The starting design is a 124-residue nanobody that has no reliably predicted way of sitting on its target, a GST N-terminal domain-containing protein from the Patescibacteria group.

Target sequence: MVIYVKTGCPFCAKVLAVARELNVALEERNIADLGVADELIARGGKRQVPYVVDEKNNVEMYESGDIVEYLKKTYDEGDT

Starting nanobody: QVQLVESGGGLVQPGGSLRLSCAASGFTVSDYNMAWFRQAPGKEREGVSWLNGYGGFATYVDSVKDRFTISRHNANNTVYLQMNMLKPEDTAIYYCAARSSGLVRGPAEYYDYWGQGTQVTVSS

All structures here are predictions, and every effect on binding is computed from them rather than measured. Residues are numbered sequentially along each chain, not by an antibody scheme. Mutations are always in the binder and are made on the running best, initially the starting design.

## Trial 1: position 104

Problem. Val104, in CDR3, has no dependable contacts. What does p.Val104Lys do?

Solution. The variant ranks worse. It still has no settled pose, so contacts cannot explain why.

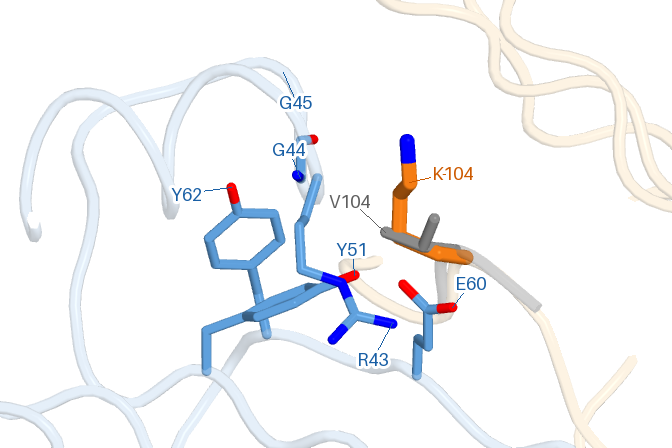
Close-up of p.Val104Lys with target Tyr51, Glu60 and Tyr62, showing the old side chain in gray, the new in orange and target residues in blue. Only one of the repeated predictions is pictured each time, with dashes for its possible hydrogen bonds; the text goes by what most predictions agree on, which may be fewer bonds.

## Trial 2: positions 55, 102 and 104

Problem. Gly55 in CDR2 and Gly102 and Val104 in CDR3 have no established partners. How does p.Gly55Asn + p.Gly102Asp + p.Val104Lys fare?

Solution. It is predicted to weaken binding. Placement stays uncertain, and the three effects cannot be separated.

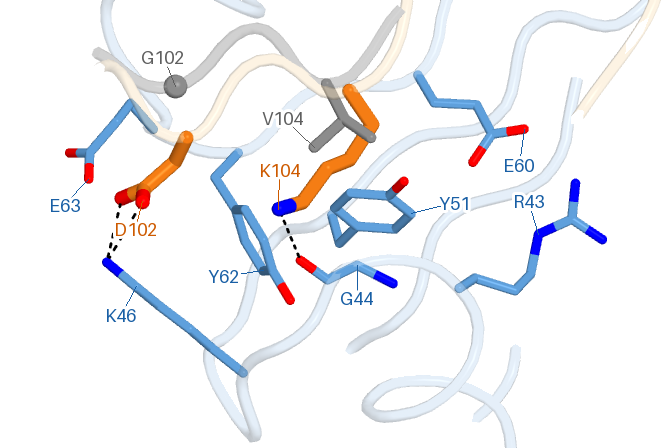
p.Val104Lys and p.Gly102Asp with target Lys46, Glu60, Tyr62 and Glu63.

## Trial 3: positions 102 and 110

Problem. Neither Gly102 nor Tyr110, both in CDR3, has known contacts. What follows from p.Gly102Asp + p.Tyr110His?

Solution. The pair is predicted to be deleterious, with no trustworthy pose to suggest a cause.

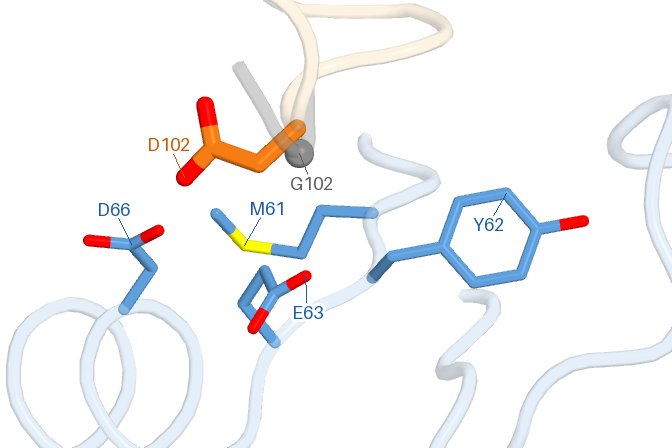
p.Gly102Asp with target Met61, Tyr62, Glu63 and Asp66.

## Trial 4: positions 57 and 102

Problem. Phe57 in CDR2, like Gly102, lacks a defined partner. How does p.Phe57Arg + p.Gly102Leu compare?

Solution. It ranks about level with the start and remains unplaced. Two small effects and two opposing ones would look alike here.

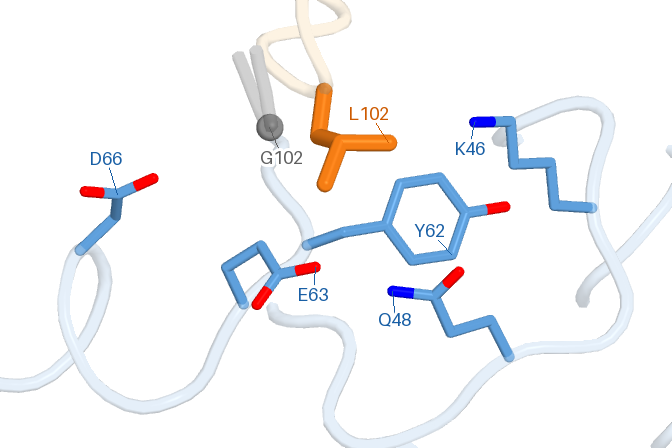
p.Gly102Leu with target Lys46, Tyr62, Glu63 and Asp66.

## Trial 5: position 54

Problem. Tyr54, in CDR2, has no reliable contacts. What is the effect of p.Tyr54Leu?

Solution. The mutation is predicted to be neutral. Trading the ring for an aliphatic side chain leaves the pose unresolved.

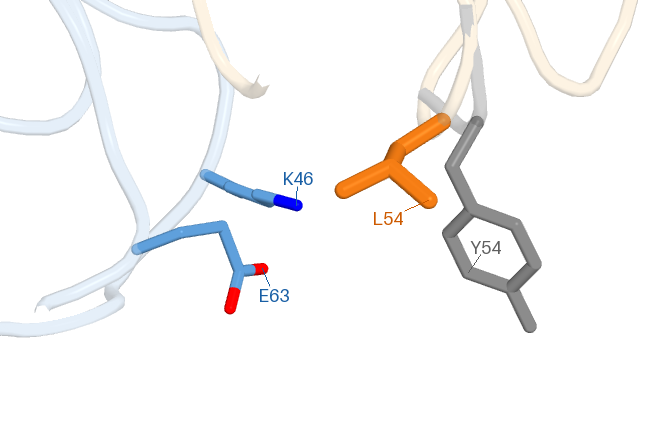
p.Tyr54Leu with target Lys46 and Glu63, the old binder laid onto the new pose.

## Trial 6: position 102

Problem. Gly102 has no side chain and no established contacts. What happens with p.Gly102Ile?

Solution. This ranks worse. A branched residue may restrict a loop that needs flexibility, but no dependable pose supports that guess.

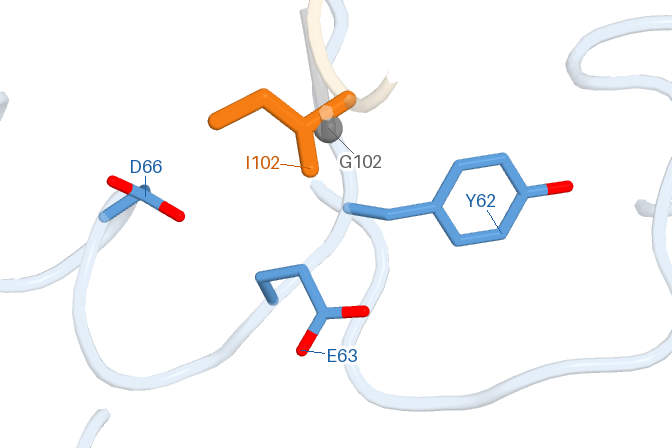
p.Gly102Ile with target Tyr62, Glu63 and Asp66.

## Trial 7: positions 52 and 110

Problem. Asn52 in CDR2 and Tyr110 have no assigned partners. How does p.Asn52Tyr + p.Tyr110Ala perform?

Solution. Binding is predicted to weaken. The binder is still not placed convincingly, and either mutation could be responsible.

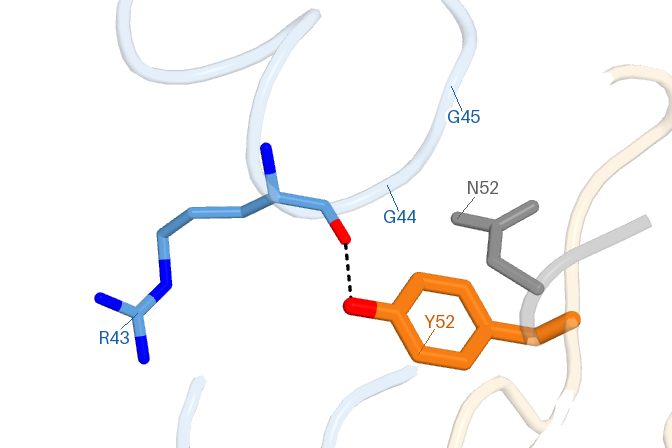
p.Asn52Tyr with target Arg43, Gly44 and Gly45.

## Trial 8: positions 102 and 106

Problem. Two CDR3 glycines without known contacts gain side chains in p.Gly102Ala + p.Gly106Arg. What results?

Solution. The design ranks worse, again without a clear pose. The starting design remains the running best.

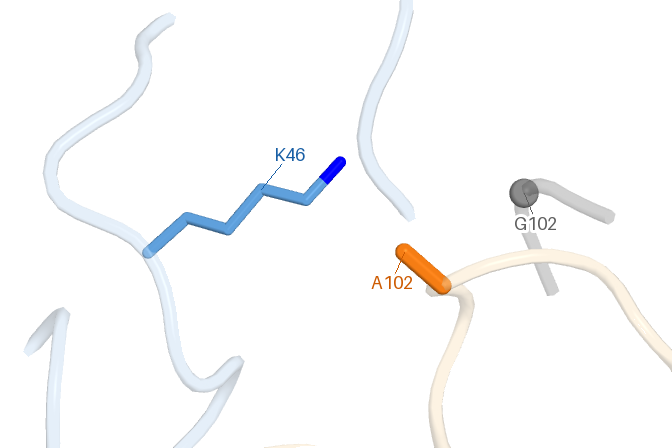
p.Gly102Ala with target Lys46, the old binder laid onto the new pose.

## Trial 9: position 57

Problem. Phe57 has no dependable contacts. What does p.Phe57Arg do alone?

Solution. It is predicted to strengthen binding and becomes the running best, now with a credible pose. Arg57 forms a salt bridge with Glu60 on a target strand. It also lies against Arg43 in a target helix and hydrogen-bonds to that residue's backbone. These polar bonds, which phenylalanine's ring cannot make, probably outweigh the repulsion between the arginines. In hindsight, Leu102 seems to cancel this gain in trial 4.

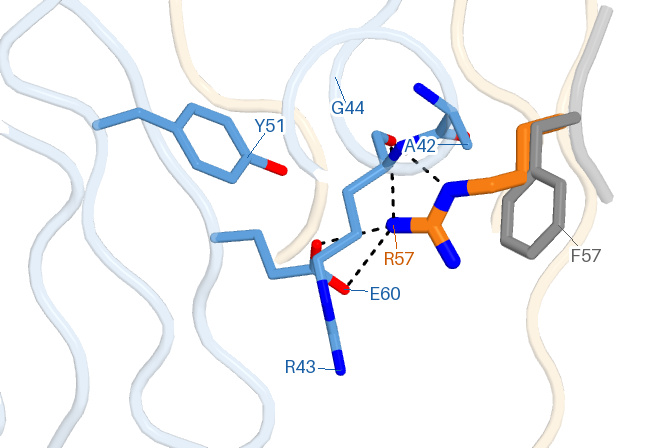
p.Phe57Arg with target Arg43, Gly44, Tyr51 and Glu60.

## Trial 10: positions 50 and 106

Problem. Trp50, in CDR2, rests on target Asn58, while Gly106 grazes target Asn58 and Val59. How does p.Trp50His + p.Gly106Phe fare?

Solution. It ranks far worse, and the pose becomes uncertain again. The smaller ring at 50 may give less support, or phenylalanine may crowd the target strand.

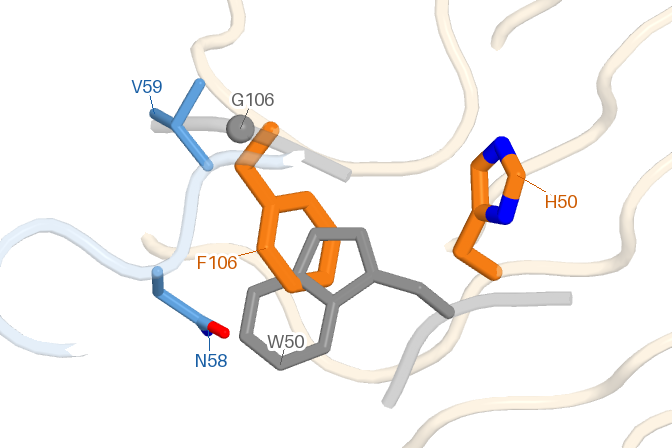
p.Gly106Phe and p.Trp50His with target Asn58 and Val59.

## Trial 11: positions 54, 55 and 103

Problem. Tyr54 lies against the target's loop residues Gly45 and Lys46, Gly55 makes no lasting contact, and Leu103 in CDR3 touches target Met61. What does p.Tyr54Gln + p.Gly55Asn + p.Leu103Lys do?

Solution. The set is predicted to be beneficial, and all three mutations join the running best. Gln54 keeps the Gly45 contact. Asn55 also touches Gly45 and hydrogen-bonds to the backbone of target Ile41 and Ala42, while Lys103 sits against target Asp66. Elsewhere, binder Arg105 is no longer close to the like-charged target Arg43, and binder Tyr110 leaves target Tyr70. An amide suits the exposed backbone at a helix end, so Asn55 plausibly contributes, but its share is not isolated.

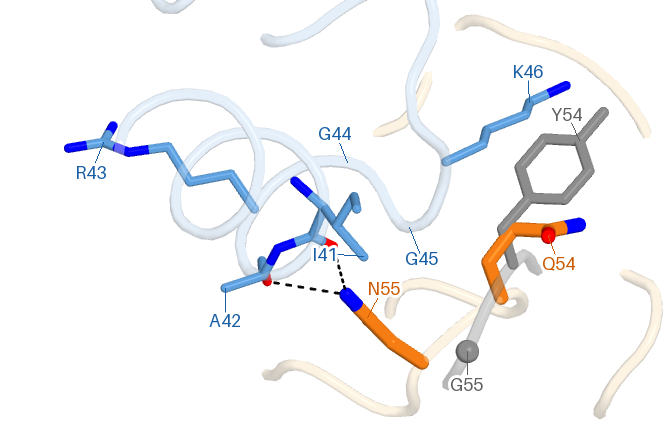
p.Tyr54Gln and p.Gly55Asn with target Ile41 through Lys46.

## Trial 12: positions 55 and 106

Problem. Asn55 bonds to target Ile41 and Ala42, and Gly106 now shares a backbone hydrogen bond with target Asn58. What follows from p.Asn55Ser + p.Gly106Pro?

Solution. Predicted binding weakens sharply, and no reliable pose survives. Serine may be too short to reach the helix, while proline, rigid and lacking a backbone NH, may disrupt pairing with the strand.

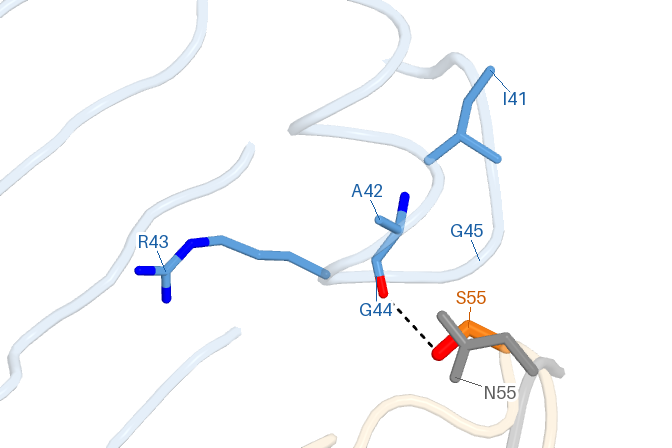
p.Asn55Ser with target Ile41 through Gly45.

## Trial 13: positions 104, 107 and 110

Problem. Val104 nestles against target Tyr51, Glu60 and Tyr62 and pairs with Glu60's backbone. Pro107 brushes target Val59, and Tyr110 touches target Met61. How does p.Val104Ile + p.Pro107Ala + p.Tyr110Met compare?

Solution. It ranks far worse. Ile104 keeps valine's contacts, Met110 adds target Val59 and Tyr70, and binder Lys103 reaches Met61. However, Ala107 makes no lasting contact, and binder Gly106 loses its bond to target Asn58. Removing proline may loosen the loop, or isoleucine may shift it. Extra contacts alone do not make a better design.

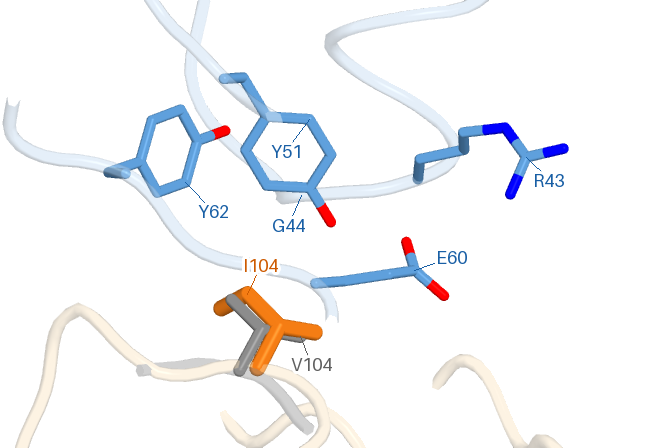
p.Val104Ile with target Tyr51, Glu60 and Tyr62.

## Trial 14: positions 99 and 110

Problem. Arg99, in CDR3, has no persistent target contact, and Tyr110 rests on target Met61. What does p.Arg99Thr + p.Tyr110His do?

Solution. The pair ranks far better and is carried into the running best. Thr99 also stays off the target, His110 keeps the Met61 contact, and binder Lys103 now touches Met61 too. So small a change in contacts hardly explains the gain; perhaps CDR3 adopts its bound shape more easily. Neither mutation is tested alone, and His110 also appears in the lower-ranked design of trial 3.

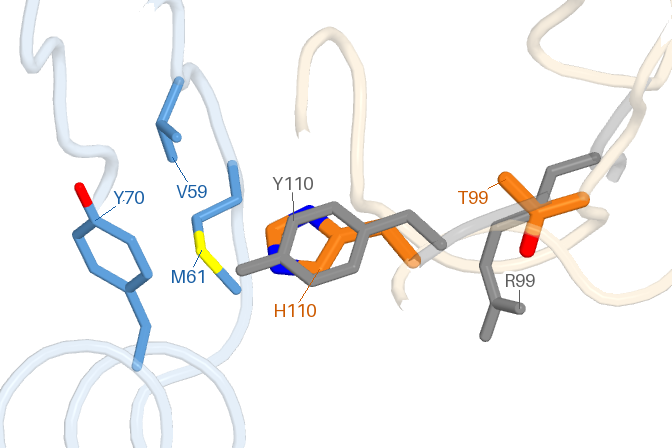
p.Tyr110His and p.Arg99Thr with target Val59, Met61 and Tyr70.

## Trial 15: positions 55, 104 and 109

Problem. Asn55 bonds to target Ile41 and Ala42, Val104 sits among target Tyr51, Glu60 and Tyr62, and Glu109 in CDR3 forms a salt bridge with target Lys73. How does p.Asn55His + p.Val104Leu + p.Glu109Pro fare?

Solution. It is predicted to be strongly deleterious. His55 bonds to target Arg43's backbone instead, Leu104 additionally touches target Gly44, and Pro109 loses the salt bridge. Binder Asn52 loses its backbone partners Arg43 and Gly44, and binder Gln54 leaves target Gly45. The larger residues probably displace CDR2, and the missing charge pair may add to the cost.

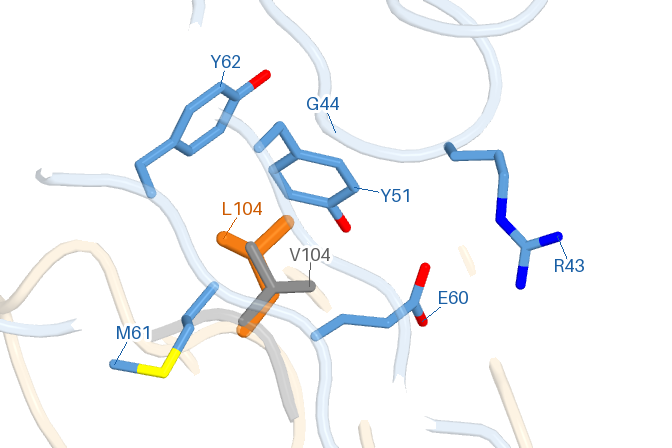
p.Val104Leu with target Gly44, Tyr51, Glu60 and Tyr62.

## Trial 16: positions 59 and 104

Problem. Binder Thr59, in CDR2, only skims target Glu60, while Val104 contacts target Tyr51, Glu60 and Tyr62. What results from p.Thr59Trp + p.Val104Lys?

Solution. The design ranks far worse. Trp59 touches and hydrogen-bonds to Glu60, and Lys104 retains valine's partners. Yet binder Asn52 loses its bond to target Arg43, and binder Asn55 its bond to target Ile41. Added bulk at either position may lever CDR2 away from the helix.

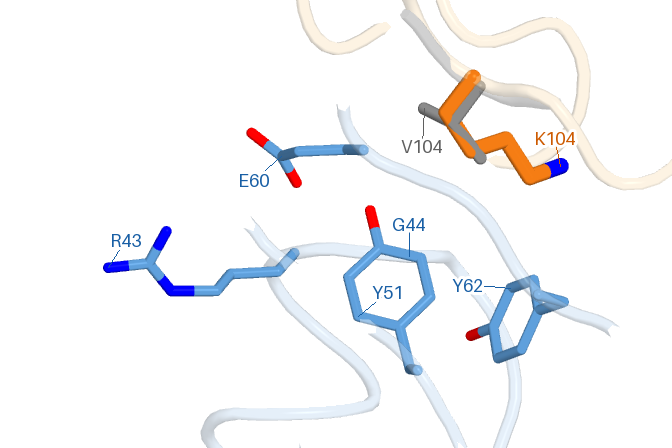
p.Val104Lys with target Arg43, Tyr51, Glu60 and Tyr62.

## Trial 17: positions 52 and 57

Problem. Asn52 hydrogen-bonds to the backbone of target Arg43 and Gly44, and Arg57 links Arg43 with target Glu60. What does p.Asn52Ser + p.Arg57Lys do?

Solution. It is predicted to weaken binding greatly. Ser52 merely grazes Gly44. Lys57 stays against the like-charged Arg43 but loses both the backbone bond and the salt bridge. Keeping polarity and charge is apparently insufficient without the reach and geometry of the original groups.

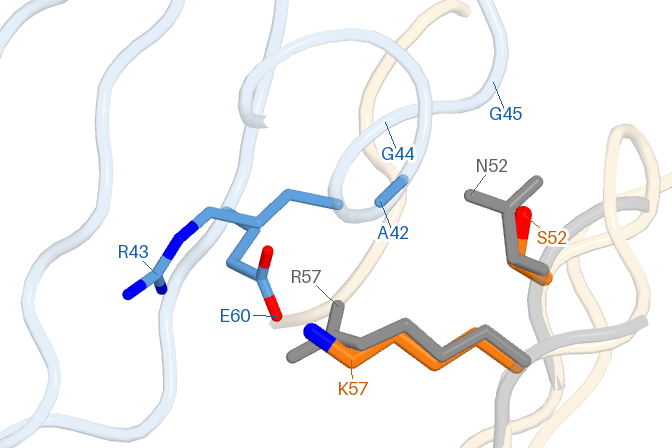
p.Arg57Lys and p.Asn52Ser with target Arg43, Gly44 and Glu60.

## Trial 18: position 102

Problem. Gly102 shares a backbone hydrogen bond with target Tyr62. What is the effect of p.Gly102Asp?

Solution. It is predicted to be neutral, so the running best stands. Asp102 keeps that bond, forms a salt bridge with target Lys46 and touches target Glu63. Binder Ser101 also bonds to Lys46, and binder Val104 reaches target Gly44. Repulsion from the target's nearby Glu63 and Asp66 probably offsets these gains.

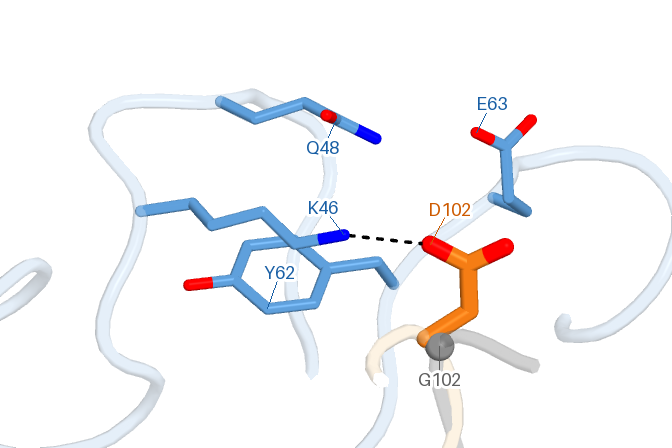
p.Gly102Asp with target Lys46, Gln48, Tyr62 and Glu63.

## What the predictions favor

The overall best is the design from trial 14, carrying p.Tyr54Gln + p.Gly55Asn + p.Phe57Arg + p.Arg99Thr + p.Leu103Lys + p.Tyr110His. It ranks far better than the start and has a confidently predicted interface.

Final nanobody: QVQLVESGGGLVQPGGSLRLSCAASGFTVSDYNMAWFRQAPGKEREGVSWLNGQNGRATYVDSVKDRFTISRHNANNTVYLQMNMLKPEDTAIYYCAATSSGKVRGPAEHYDYWGQGTQVTVSS

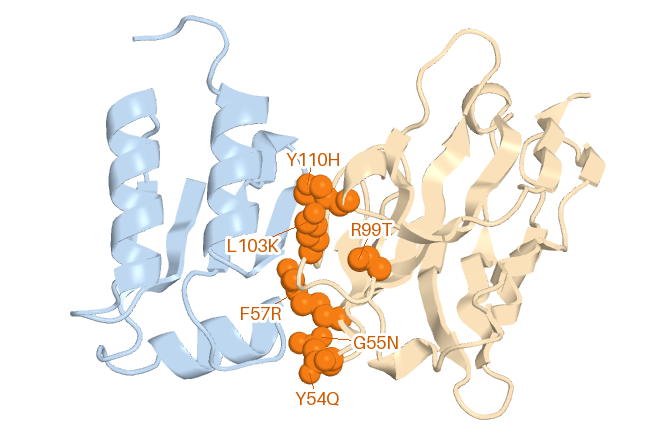
The final complex, with the target pale blue, the binder pale orange and side chains that differ from the start as orange spheres.

At the target's helix end, Ile41 to Gly44, the predictions favor CDR2 side chains that hydrogen-bond to backbone: asparagine at 52 and 55, and arginine at 57, which also reaches target Glu60. Arg57 is the only gain shown by a single mutation. Beside them, Gln54 covers target Gly45 and Lys46, and Trp50 rests on target Asn58.

Along the target strand from Asn58 to Tyr62, they favor backbone pairing with CDR3 Gly102, Val104, Arg105 and Gly106, with compact valine against the target's Tyr51 and Tyr62. Charges are matched by binder Arg105 with target Glu55 and Glu60, and by binder Glu109 with target Lys73. Binder Lys103 and His110 cover target Met61, with Lys103 also against target Asp66. Thr99 is best kept together with His110.

The predictions argue against enlarging Val104, replacing Gly106 or Pro107, shortening the CDR2 hydrogen-bonding side chains, adding bulk at binder positions 55 or 59, and giving up Glu109, although most of this evidence comes from combined mutations. No replacement tried for Gly102 improves the ranking. New contacts appear worthwhile only when the existing hydrogen bonds to the target's backbone survive.